Tuning a minibinder against the DsbD N-terminal domain

The starting design is an 80-residue minibinder built from beta strands, modelled against a bacterial thiol:disulfide interchange protein DsbD N-terminal domain-containing protein. It sits with its fourth strand running along a target loop.

Target sequence: MGKLLVCSLGCLLWGVSSSVWSQGFSRPDLFENSPTPDLPKLEFQAALVPEITTPGAETELRIQIVIPTGWHIYSIKPADEFGPEPTRLTLLSNHEIVTPLQESPPVRFYDEAFAQELSIHQYGLELRLRIRVALNHPLGYDKIQANLAYQICDNRICAPLQTQILATPIIVQSDS

Starting binder: DEQVSTFDDDNGNRFIFYITPDGDKARVRLEVYDADGNVDTWYLVFRRRGDEIVIDYLNFYERLRLDDDGDLELVEFRHN

Backbone model:
């Protein structure tokens, strides 16, 4: 009739830590003497369209993500309830974001790990972010950088939030 | 319904297992806090075997039994 909860130090007190979580924290050393799960390798391609720009002009950052068969990542729109980390893209360059992030259409999927129907991407995901080149940006060759955050899952395992910095060339020319 | 197991290792890491049985499955949210307070969260699915739930992951072994009242009882816990 007794329920045994193995809690050596009051589990509720441990929930107050909240700083910088889920930023690609994967620590093989944390699991020393244990097998480290083999996570699939995502492939990423980033491009700016057009790549040749001028200060104040609009252009579009496009990211193609190839997702291995049997795995999925999540929509950029968070779940209505407690759920997985949504896919996020944060621009690290000082350009202006003109429109909200766009994603290729996700599919609805009953996710065993979260016991709910969620919007996911399988096989591929295209992200698009429309930006305006900063008026004070130096002319010449540079890079657009962005941080991609995602959670990758299969039927058994959802890994912690992963992050990846992506970069692609930009050429800023004078308008005249 | 949700059961919580906690383990502190010798390196200052804390492992918190939140275990929810559902039919022939157990869903586990595993929070791993390192010594600096950073957290990684894993979500795992394990299949039930009769009236027992076995969580065998990352050198942990937890065996829980679902009693007739729907309560989970921890029968065995090991960390290798």
């Amino acid at each position: 009739m007794g329920k045994l909860l193995v809690c050596s130090l009051g589990c509720l007190l441990w929930g107050v830590s909240s700083s910088v979580w889920s930023q690609g924290f994967s620590r093989p050393d944390l699991f020393e003497n244990s097998p480290t799960p083999d996570l699939p390798k995502l492939e990423f391609q980033a491009a700016l369209v057009p790549e040749i720009t001028t200060p104040g002009a609009e252009t579009e950052l496009r990211i193609q993500i190839v997702i291995p068969t049997g795995w999925h990542i999540y929509s950029i729109k968070p779940a209505d309830e407690f759920g997985p980390e949504p896919t996020r893209l944060t621009l690290l360059s000082n350009h202006e974001i003109v429109t909200p992030l766009q994603e290729s259409p996700p599919v609805r999927f009953y996710d065993e790990a979260f016991a709910q129907e969620l919007s996911i991407h399988q096989y591929g995901l295209e992200l698009r972010l429309r930006i305006r080149v900063a008026l004070n940006h130096p002319l010449g060759y540079d890079k657009i950088q962005a941080n991609l955050a995602y959670q990758i899952c299969d039927n058994r395992i959802c890994a912690p939030l992963q992050t990846q910095i992506l970069a692609t060339p930009i050429i800023v020319q004078s308008d005249s | 319904d949700e059961q919580v197991s906690t383990f502190d290792d010798d390196n200052g890491n804390r492992f918190i297992f939140y275990i929810t049985p559902d039919g022939d499955k157990a869903r586990v949210r595993l929070e791993v806090y390192d010594a600096d307070g950073n957290v990684d969260t894993w979500y795992l699915v394990f299949r039930r075997r009769g009236d027992e739930i076995v969580i065998d992951y990352l050198n942990f072994y937890e065996r829980l039994r679902l009693d007739d009242d729907g309560d989970l009882e921890l029968v065995e816990f090991r960390h290798n």

Nothing here is measured: the structures and binding outcomes are all computed predictions.

On strand 4, binder Y43 and V45 make backbone hydrogen bonds with target C158 and R156, respectively, while binder W42 lies against target P37, I157, A159 and P160. On strand 3, binder K25 forms a salt bridge with target E112. Each candidate below changes the incumbent, meaning the best binder so far, and is compared with it.

The first candidate combines T41V and V45E on strand 4. T41 only grazes target Q151 and C158 to P160, while V45 rests on target E112 and A113. The predicted outcome for engagement of the target is a large loss, and no reliable pose emerges. Placing a carboxylate beside target E112 plausibly causes repulsion, though the two changes cannot be separated.

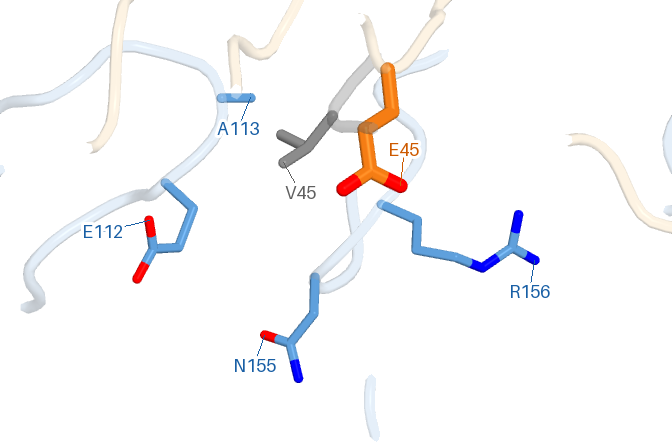
V45E near target E112, A113, N155 and R156, with the old side chain gray, the new one orange and the target's residues blue. These views use one predicted model apiece and draw its polar contacts as dashes; only those that persist from model to model count as bonds in the text.

Next come N38W and D40I on the same strand. N38 has no stable partner, and D40 touches target P160. With these changes, the binder is predicted to grip the target far worse, and it cannot be placed with confidence. Two hydrophobic side chains may be unwelcome on a stretch that was polar.

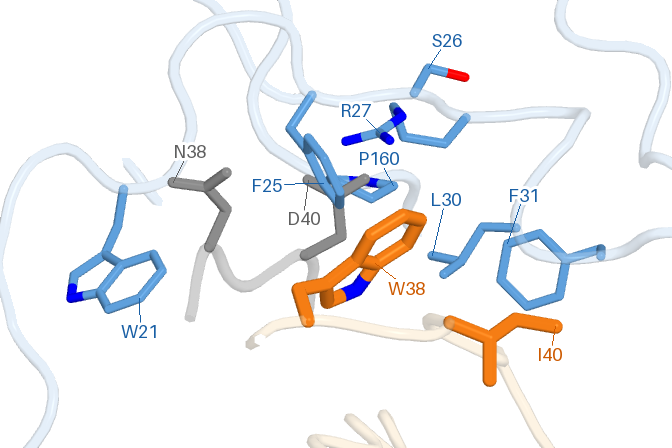
D40I and N38W with target W21, F25, S26, R27, L30, F31 and P160.

D40S changes that contact with target P160 on its own. It is predicted to be affinity-reducing. Serine still meets the proline in a shifted pose, so the contacts do not explain the drop.

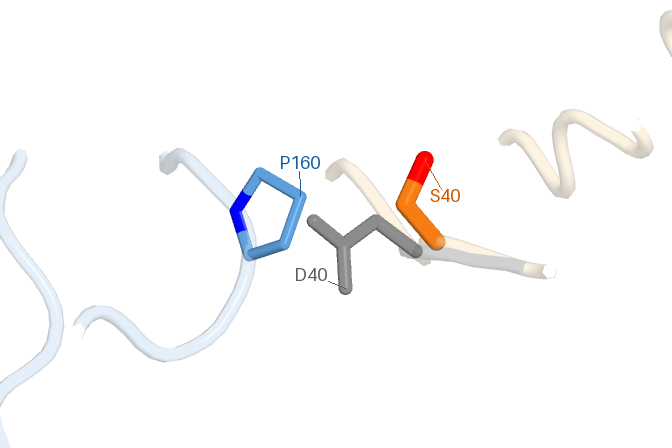
D40S beside target P160.

N38D with D40E puts an acid at the uncontacted position 38 and lengthens the one against target P160. The model expects binding to fall. The pose shifts, with E40 still on the proline and D38 still unpartnered. Keeping the charge at 40 is apparently not enough, although N38D may contribute.

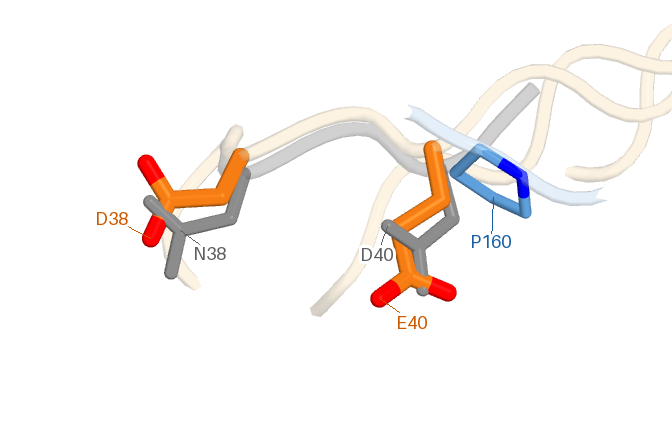
D40E and N38D with target P160.

D34Y and L58M alter a strand 3 residue with no regular contact and a loop residue resting on target P37. In this variant, the binder's modelled hold is stronger, and it becomes the incumbent. The binder adopts a different pose, where M58 lies against target P35 and Y34 brushes it. Flexible methionine and an aromatic ring both suit a proline surface, so either could be helping.

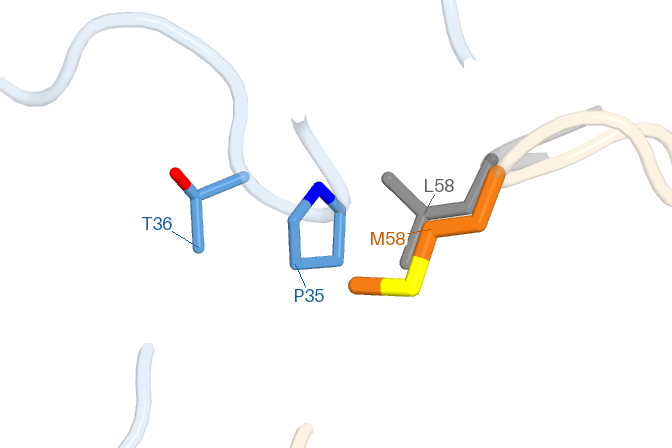
L58M with target P35 and T36.

The next candidate pairs D22M, on strand 2 at the fringe of target A115, with L44V, on strand 4 against target I157. The computed outcome is a large loss, with no dependable pose. Valine may be too short to cover target I157, but D22M could share the blame.

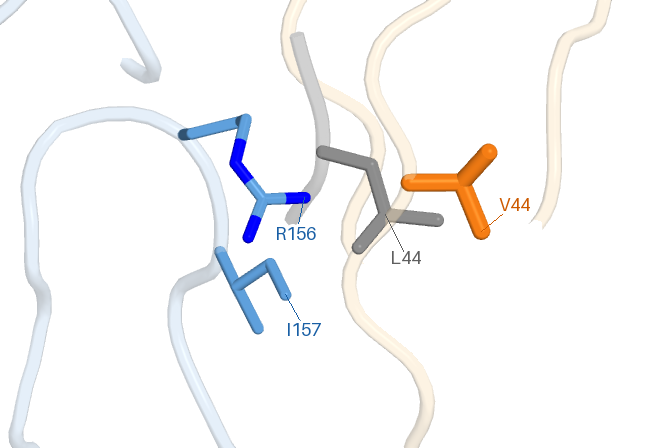
L44V with target R156 and I157.

M58Q and H79L are both loop changes. M58 sits on target P35, and H79 has no lasting contact. This binder is expected to grip the target worse. In a different pose, Q58 meets target P37 and hydrogen bonds to the backbone of target D38. That bond may not repay the cost of taking an amide out of water, though the part played by H79L is unknown.

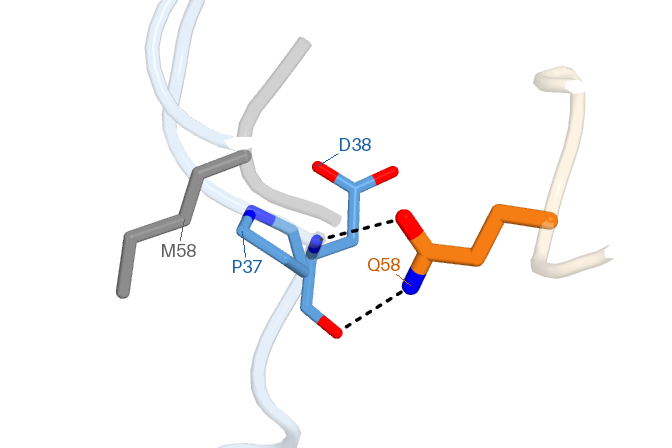
M58Q with target P37 and D38.

T41V now appears with N59P. T41 skims target C158 to P160, and loop residue N59 leans on target F31. The prediction marks the pair as strongly affinity-reducing. The binder sits differently, with P59 on target P37 and V41 still making only glancing contact. Proline may restrict the loop unhelpfully, but T41V is also suspect, since both candidates carrying it fare badly.

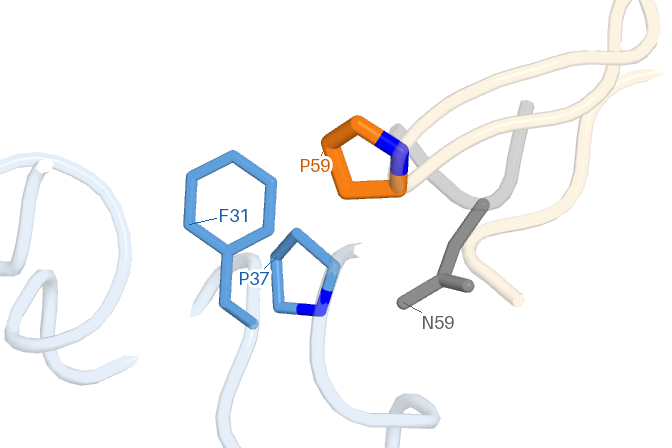
N59P with target F31 and P37.

I55F enlarges a strand 5 residue that has no consistent target contact. The model expects binding to rise, and the change joins the incumbent. In a new pose, F55 lies against target R156 and I157. The longer, flat side chain probably reaches a surface that isoleucine cannot, and aromatic rings pair well with both arginine and aliphatic groups.

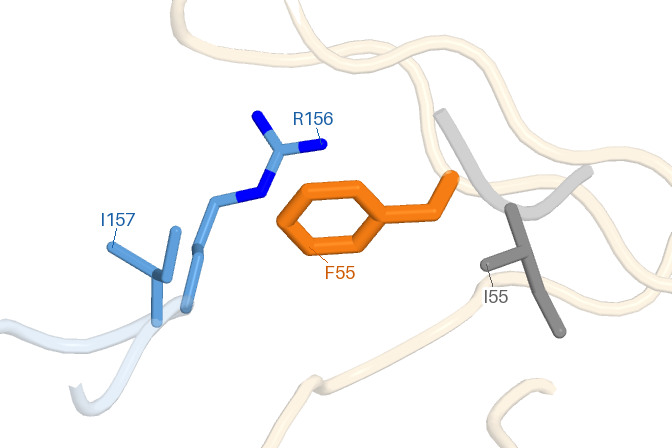
I55F with target R156 and I157.

W42M and Y57D replace two aromatics. W42 spans target P37, I157, A159 and P160, while Y57 now contacts target D154, R156 and I157 and hydrogen bonds to the aspartate. The predicted hold is far weaker, and no trustworthy pose remains. Losing both rings likely strips much of the cover from this loop, and D57 may also repel target D154.

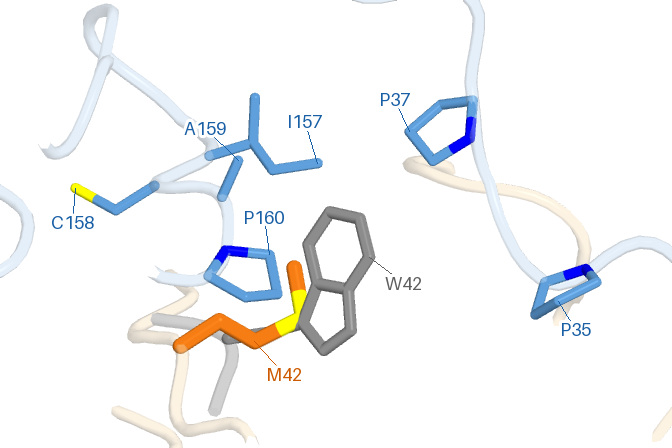
W42M with target P35, P37 and I157 to P160.

D8W, on strand 1, and E76H, in a loop, replace two acids without steady target partners. The predicted outcome is an improvement, and both changes are carried forward. Neither new residue makes a stable contact either, but the pose shifts and binder F15, F17 and E62 all pick up target L30. The benefit looks indirect and cannot be assigned to one change.

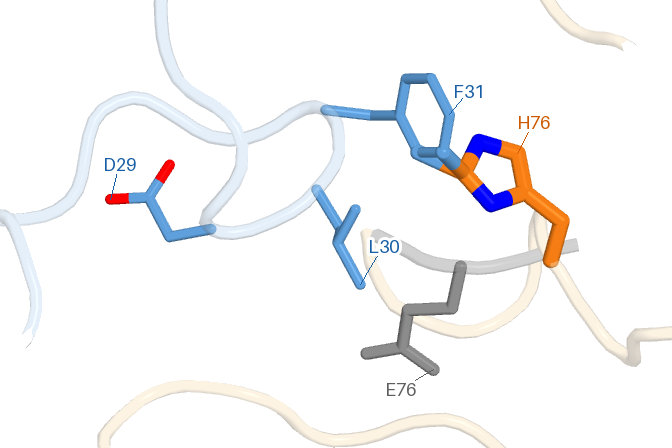
E76H with target D29, L30 and F31.

N80Q lengthens the binder's C-terminal residue, which just reaches target Q23. The binder is modelled to grip about the same, so the incumbent stays. The pose shifts and Q80 has no regular partner, suggesting that the original touch matters little.

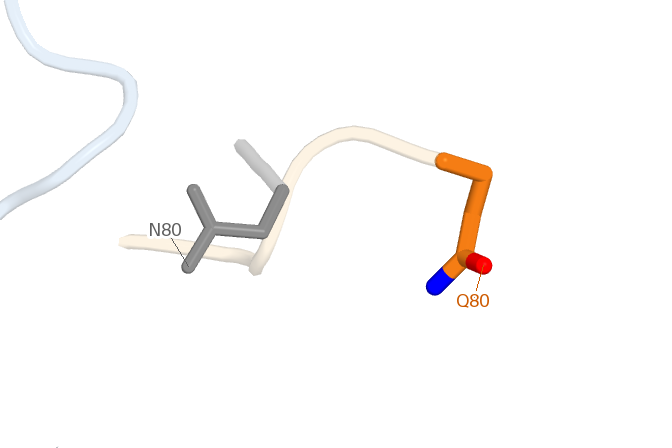
N80Q, with no target residue close enough to draw.

M58I comes with H76D. In the incumbent, M58 nestles against target L39 and W71, while H76 has no settled contact. The pair is computed to be affinity-reducing. The pose shifts, putting I58 on target P37 and D38. Binder F17 and E62 lose target L30, and binder W42 loses target P37. An unbranched, nonpolar side chain may fit best at 58, which would also agree with M58Q, but restoring an acid at 76 could matter too.

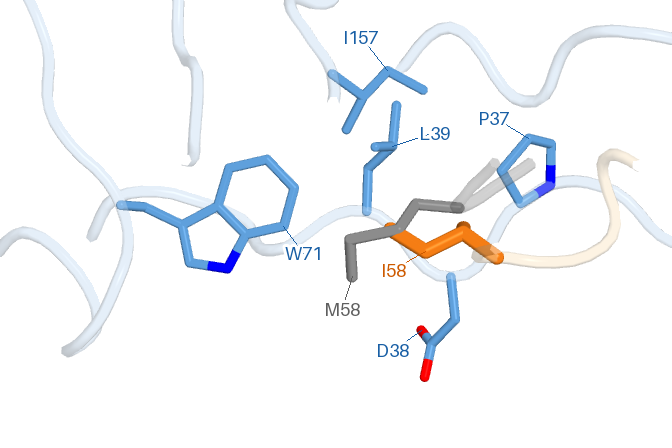
M58I with target P37, D38, L39, W71 and I157.

Y43L replaces the strand 4 ring that touches target F82, F114 and C158. The model expects binding to hold about level, and the incumbent keeps tyrosine. In a shifted pose, L43 trades target F82 for A113 while retaining target F114 and the backbone bond to C158. Backbone pairing plus a hydrophobic side chain seems sufficient here.

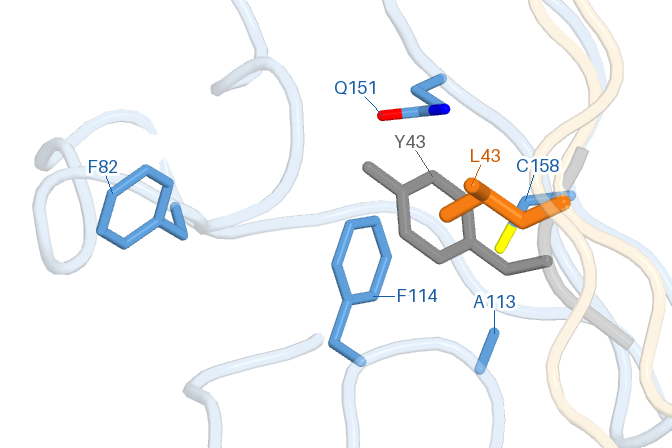
Y43L with target F82, A113, F114, Q151 and C158.

F7L trims a strand 1 residue with no persistent contact. The predicted hold is essentially unchanged, and the change is not kept. The pose shifts and L7 grazes target R27, probably too lightly to count.

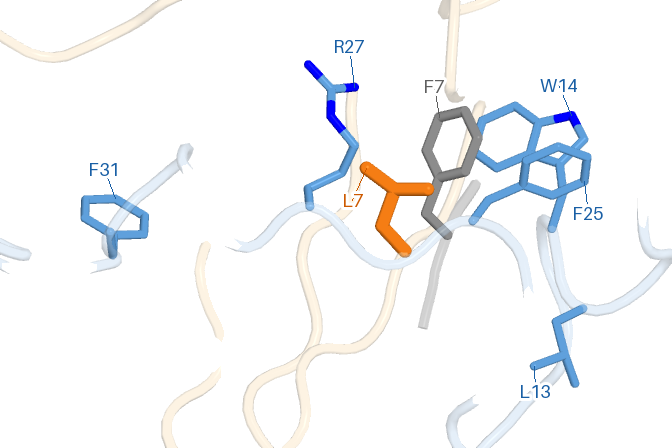
F7L with target L13, W14, F25, R27 and F31.

Y57E swaps out the strand 5 tyrosine that hydrogen bonds to target D154 and covers target R156 and I157. The predicted outcome is a large loss. E57 forms a salt bridge with target R156 but gives up the other two residues. As the pose shifts, binder R47 gains target R156 and binder F60 loses target I157. An ion pair apparently cannot replace the ring's packing and hydrogen bond, consistent with the candidate carrying Y57D.

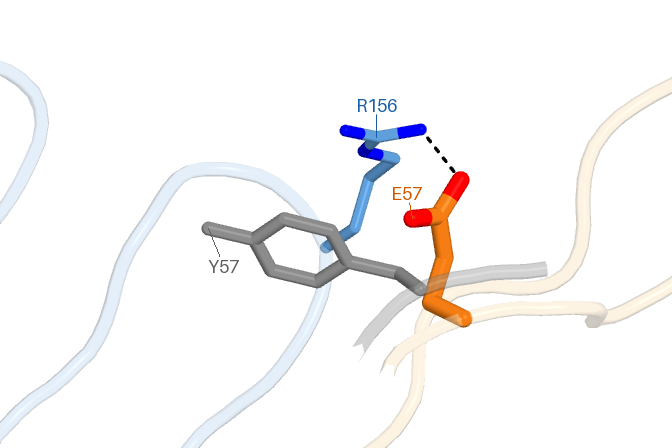
Y57E with target R156.

The best design overall carries D8W, D34Y, I55F, L58M and E76H. It is predicted to bind far better than the start, and its interface is modelled with confidence.

Final binder: DEQVSTFWDDNGNRFIFYITPDGDKARVRLEVYYADGNVDTWYLVFRRRGDEIVFDYMNFYERLRLDDDGDLELVHFRHN

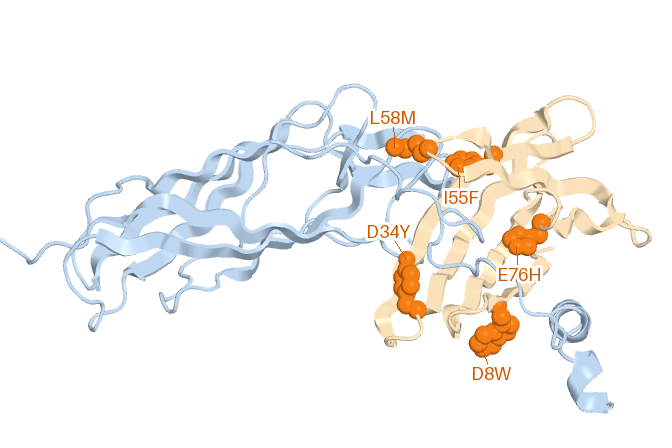
The whole final complex, with the target pale blue, the binder pale orange and the side chains that differ from the start as orange spheres.

The predictions favor a binder that pairs its strand 4 backbone, at 43 and 45, with target C158 and R156, then surrounds target I157 with large hydrophobic side chains: W42, L44, F55, Y57 and F60. Single changes give the clearest support to phenylalanine at 55 and tyrosine at 57, while 43 accepts either tyrosine or leucine. Evidence from paired changes is less certain, but favors tryptophan at 42, leucine at 44, valine at 45 and methionine at 58, which ends up against target L39 and W71. The best design also covers target L30 with binder F15, F17 and F60, and keeps the salt bridge from binder K25 to target E112.

The predictions argue against acids at binder 57 and probably 45, which face target D154 and E112, and against replacing binder D40. More tentatively, they disfavor valine at 41, proline at 59 and smaller side chains at 42 and 44.